The target is an XRE family transcriptional regulator.

Target sequence: MIPEIDRDRLAMDTRDWLKSTGLSTRNASSAHEGLNPAMISRACSCQVLSAASHLALCTAMGVDPSDYLVFHDRGQRNQAVTASAQRETPRAVP

Starting binder: SREERERVDVALREAGFSEKEGELFLRLLVKWAKNFNASDKKIRDYLLWAAVNGGAKDPEEVAEILFRMLMSALNN

Every structure and binding outcome here is a computer prediction, not a measurement.

## Trial 1: E21A/L28E

What happens to predicted binding if the binder takes E21A/L28E, both in helix 2?

Result: It is roughly unchanged, so the starting design remains the incumbent, our best so far. Binder A21 loses the glutamate's hydrogen bond to target S50 and only grazes target A52. Binder E28 still packs against target L55 and A56 and adds a hydrogen bond to T59. Loss and gain may cancel.

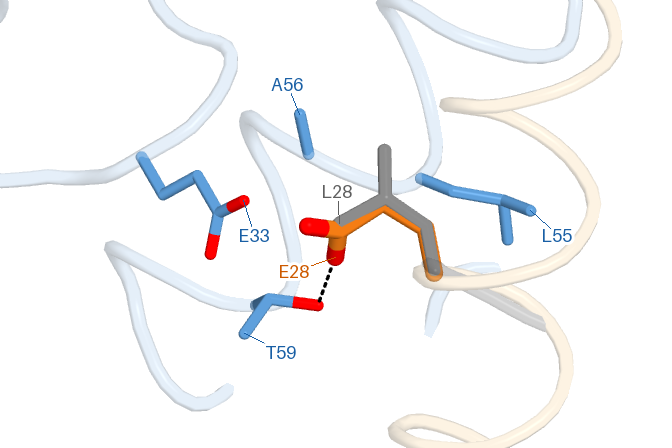
L28E near target E33, L55, A56 and T59, with the old binder overlaid on the new pose: old side chain gray, new orange, target blue. Dashes in these pictures mark polar contacts in a single prediction; the description keeps to bonds found in a majority of the models.

## Trial 2: E21R/L24F

Does E21R/L24F raise, lower or preserve predicted binding?

Result: It preserves it, and the incumbent stays. In helix 2, R21 hydrogen-bonds to target S53 instead of S50. The larger F24 keeps leucine's contacts with target E33 and G34 and also reaches A56, without evident benefit.

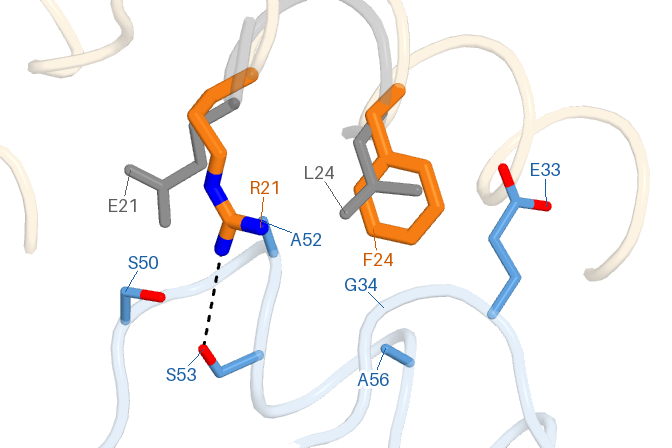
E21R/L24F near target E33, G34, S50, A52, S53 and A56.

## Trial 3: A50V

Is A50V, in helix 3, worth pursuing?

Result: Yes, it is predicted to bind better and becomes the incumbent. Alanine hardly reaches target A51, whereas valine packs against it, plausibly filling a small hydrophobic gap. Nearby, binder Y46 moves its hydrogen bond from the backbone of target A51 to H54 and loses contact with L55.

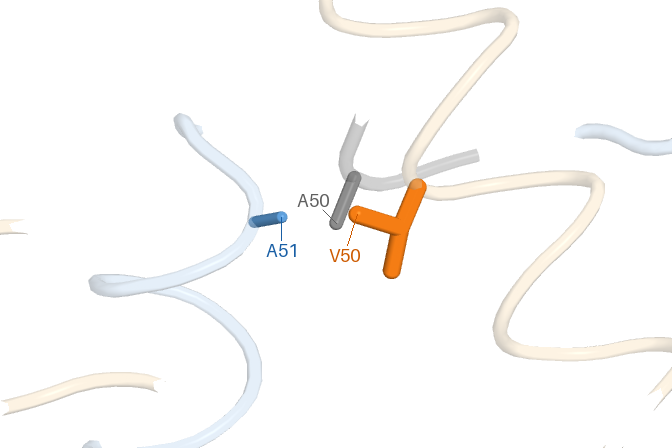
A50V beside target A51.

## Trial 4: E23K

Does E23K improve predicted binding, or is it a liability?

Result: Neither, so we keep the incumbent. This helix 2 position has no lasting target contact with either side chain, which probably explains why reversing its charge matters so little.

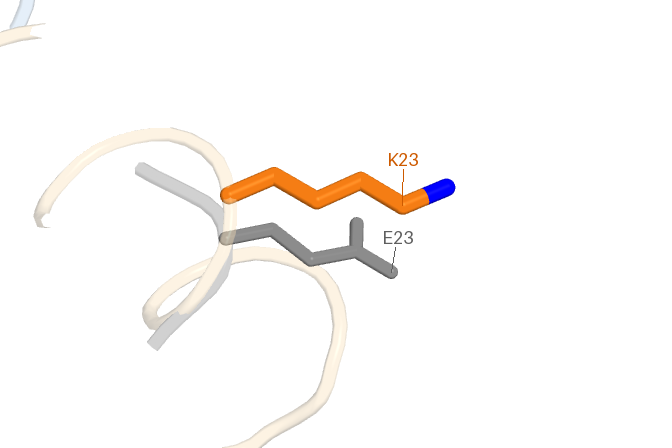
E23K, with no target residue close enough to draw.

## Trial 5: F17W/R27Q

What happens if we go with F17W/R27Q?

Result: Predicted binding weakens, and the incumbent stands. In the loop before helix 2, F17 packs against target A51 and A52, but the bulkier tryptophan holds only A52. In helix 2, uncharged Q27 gives up arginine's salt bridge to target E33. Either loss could be responsible.

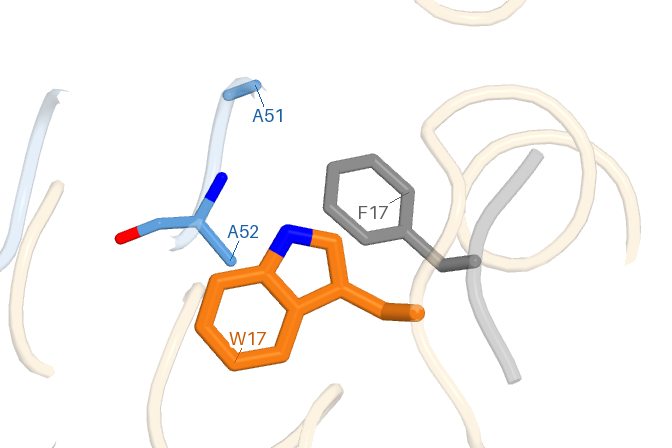
F17W beside target A51 and A52.

## Trial 6: K42R/Y46F

Does K42R/Y46F, in helix 3, raise, lower or preserve predicted binding?

Result: It preserves it, and the incumbent remains. R42 keeps the salt bridge to target D67, adds another to D64 and hydrogen-bonds to S66. F46 lacks the hydroxyl that bonds to target H54, but extends its packing to L55 and S66. These changes may offset each other.

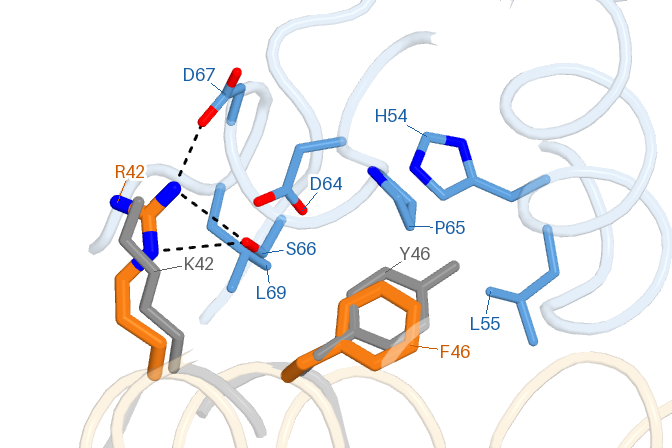
K42R/Y46F near target H54, L55, D64, P65, S66, D67 and L69.

## Trial 7: V30K/W49Y

Is V30K/W49Y worth pursuing?

Result: No, it is predicted to bind worse and is dropped. Position 30, in helix 2, makes no stable target contact either way. In helix 3, W49 spans target P3, E4, I5, A51, H54 and L69, while tyrosine misses E4 and H54. Binder N53 also loses its hydrogen bond to the backbone of target L49. The smaller ring is the likelier culprit, though it is not tested alone.

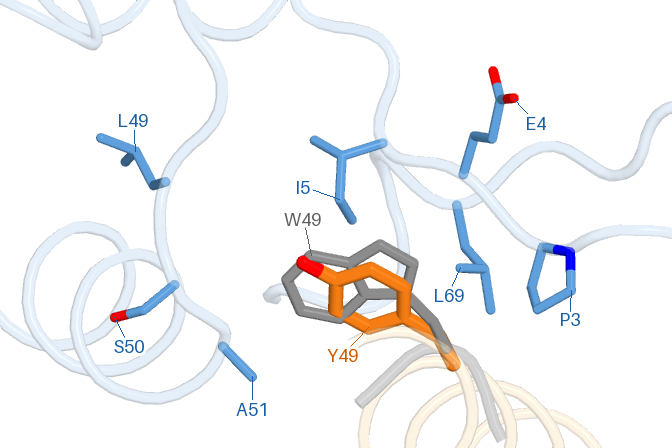
W49Y near target P3, E4, I5, L49, S50, A51 and L69.

## Trial 8: F17W/V52A

Does F17W/V52A improve predicted binding, or is it a liability?

Result: It is a liability, so the incumbent holds. W17 has no lasting target contact. Trimming V52 in helix 3 removes its packing on target P3, although binder L48 and P59 now meet target I2. Both variants with W17 fare worse, which casts suspicion on it, but each carries a second substitution.

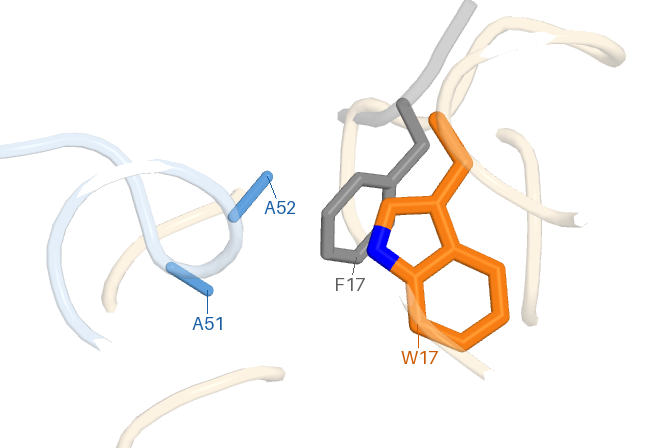
F17W with target A51 and A52.

## Trial 9: E3L/F17M

What happens with E3L/F17M?

Result: Predicted binding improves, and both substitutions join A50V in the new incumbent. Position 3, in helix 1, stays clear of the target, and M17 merely brushes target A51 where phenylalanine packs against A51 and A52. The contacts do not explain the gain, and we cannot credit either substitution alone.

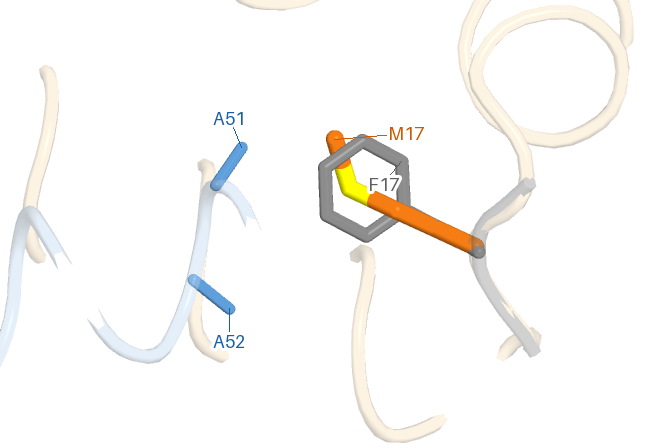
F17M beside target A51 and A52.

## Trial 10: W49F

Does W49F raise, lower or preserve predicted binding?

Result: It lowers it sharply, and the incumbent stays. Phenylalanine keeps target P3, I5 and L69 but loses E4, A51 and H54. A new salt bridge from binder K42 to target D64 does not rescue it. A single ring apparently cannot cover the surface that tryptophan's fused rings do.

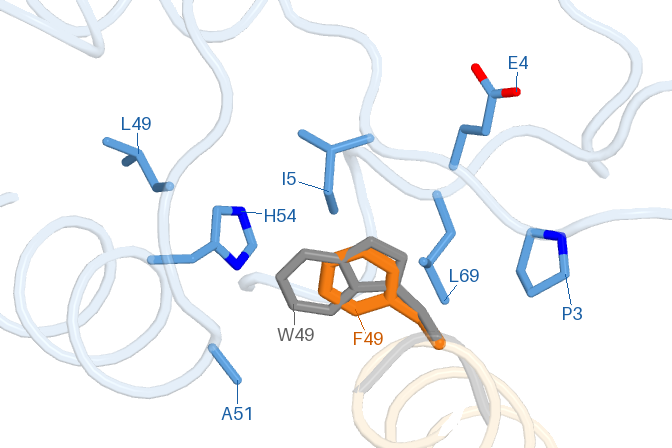
W49F near target P3, E4, I5, L49, A51, H54 and L69.

## Trial 11: V62T

Is V62T worth pursuing?

Result: Not for predicted binding, which is about the same, so we keep the incumbent. Neither valine nor its polar counterpart holds a target contact from this spot in helix 4. Binder F36 loses contact with target G62 at no apparent cost.

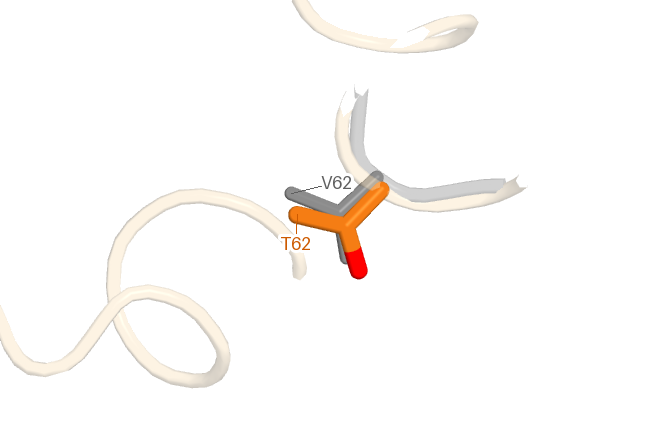
V62T, with no target residue near enough to show.

## Trial 12: A15V/W49F

Does A15V/W49F improve predicted binding, or is it a liability?

Result: It is a large liability and is discarded. Position 15, in helix 1, lies off the interface before and after. F49 keeps target A51 this time but misses E4 and H54, while binder L48 loses target P3 and binder N53 loses its hydrogen bond. W49F alone suffices for a drop of this kind.

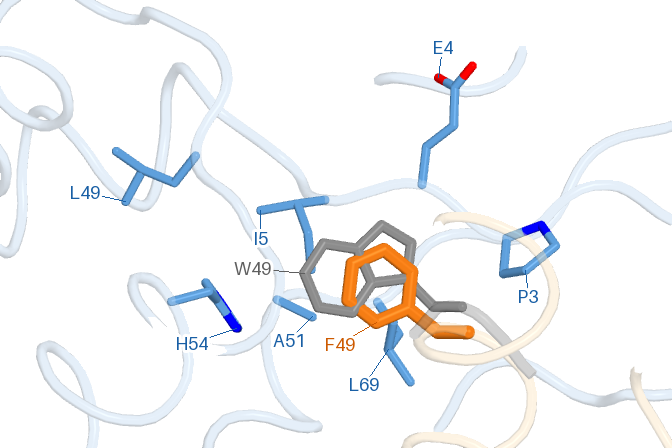
W49F with target P3, E4, I5, L49, A51, H54 and L69.

## Trial 13: W49L

What happens if we go with W49L?

Result: Predicted binding gets much weaker, and the incumbent stands. Leucine reaches target P3, E4, I5 and L69 but not A51 or H54. Binder V52 slips off target P3, and binder N53 again loses its hydrogen bond. Hydrophobicity without tryptophan's breadth seems insufficient.

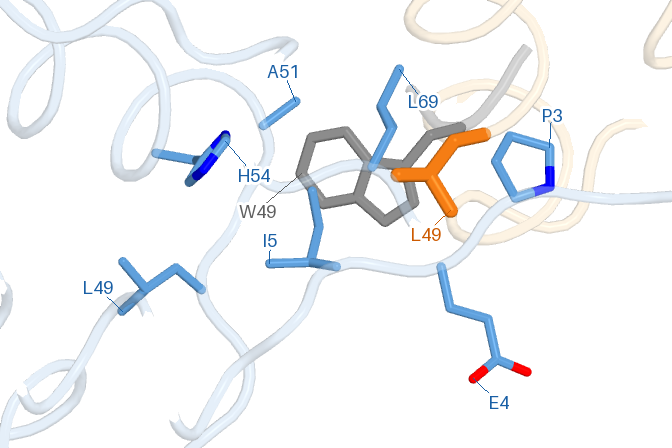
W49L near target P3, E4, I5, L49, A51, H54 and L69.

## Trial 14: F25M/S72D

Does F25M/S72D raise, lower or preserve predicted binding?

Result: It preserves it, and the incumbent remains. In helix 2, F25 packs against target A51, A52 and L55, which methionine only skims. Position 72, in helix 4, stays off the interface, and binder K42 switches its salt bridge from target D67 to D64. The contacts do not show why looser packing costs so little.

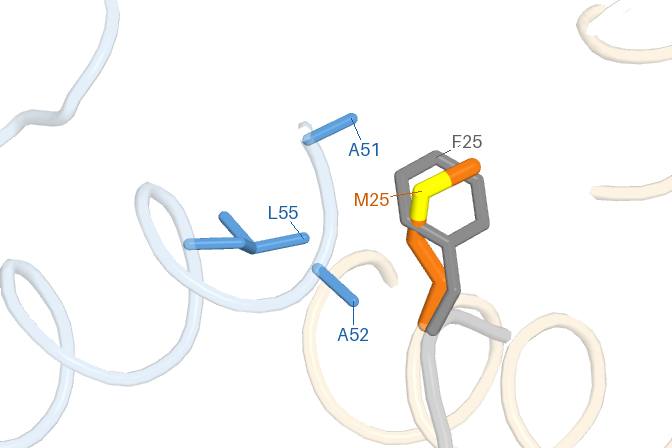
F25M beside target A51, A52 and L55.

## Trial 15: L24Y/W49F

Is L24Y/W49F worth pursuing?

Result: No, it is predicted to bind far worse and is dropped. Y24 loses target E33 and only grazes G34, while F49 misses target A51 and H54. Binder L29, K31 and F36 also lose contacts. Since W49F is so costly alone, we learn little about Y24.

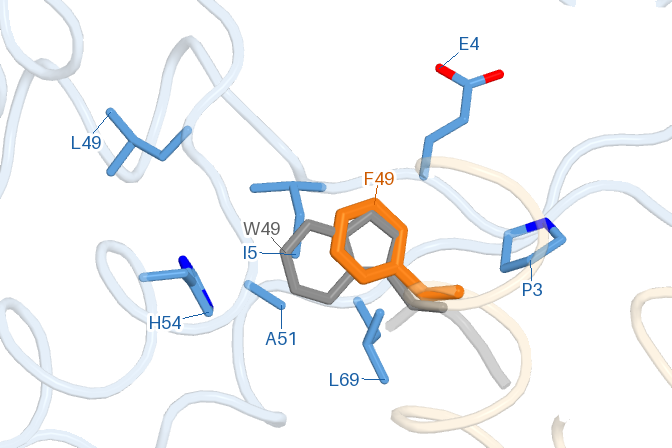
W49F among target P3, E4, I5, L49, A51, H54 and L69.

## Trial 16: L24F/R27S

Does L24F/R27S improve predicted binding, or is it a liability?

Result: Neither, so the incumbent holds. F24 again reaches target A56, while the short S27 forfeits the salt bridge to target E33. That bridge looks dispensable, at least alongside F24, which adds to the suspicion of W17 in trial 5.

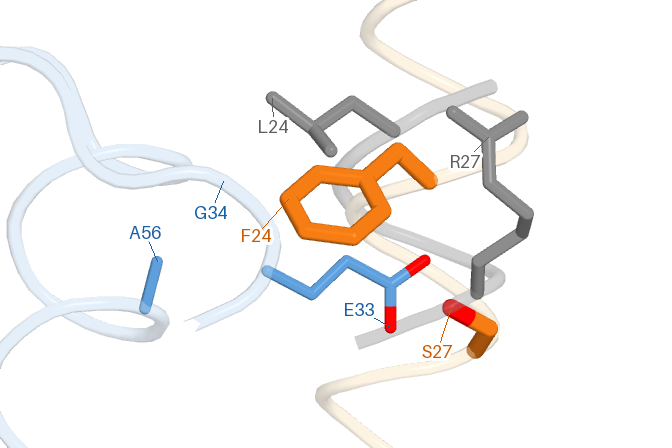
L24F/R27S near target E33, G34 and A56.

## Trial 17: V50A

What happens with V50A?

Result: Predicted binding weakens, and valine stays. Alanine again scarcely touches target A51, and binder Y46 returns its hydrogen bond from target H54 to the A51 backbone and loses P65. This mirrors trial 3, supporting valine's benefit in a second background.

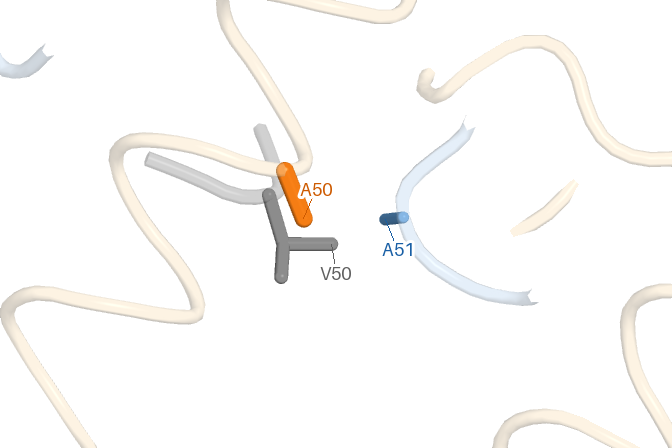
V50A beside target A51.

## What does this target want?

The best design carries E3L/F17M/A50V and is predicted to bind far better than the start, with a confidently modelled interface.

Final binder: SRLERERVDVALREAGMSEKEGELFLRLLVKWAKNFNASDKKIRDYLLWVAVNGGAKDPEEVAEILFRMLMSALNN

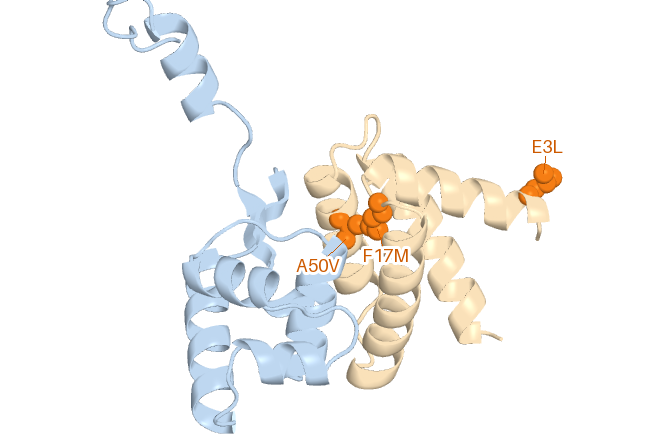
The final complex, with the target pale blue, the binder pale orange and the changed side chains as orange spheres.

Above all, the predictions favor tryptophan at binder position 49, spanning the target's P3 to I5 stretch, A51, H54 and L69. Next to it, they favor valine over alanine at 50, against target A51. They also favor L3 and M17 as a pair, for reasons the contacts leave open.

Helix 2 supplies a hydrophobic face, with binder F25, L28, L29 and W32 around target L55 and binder F36 over target G62 to D64. In helix 3, aromatic Y46 lies against target H54, and positive K42 pairs with target D67. L29, W32 and F36 are never substituted, so their importance is untested. Positions 21, 24, 25, 27, 28, 42 and 46 tolerate change in the combinations tried, without predicted gain.

The predictions argue against phenylalanine or leucine at 49 and against alanine at 50. Less firmly, because they appear only in paired substitutions, tyrosine at 49 and tryptophan at 17 also look best avoided.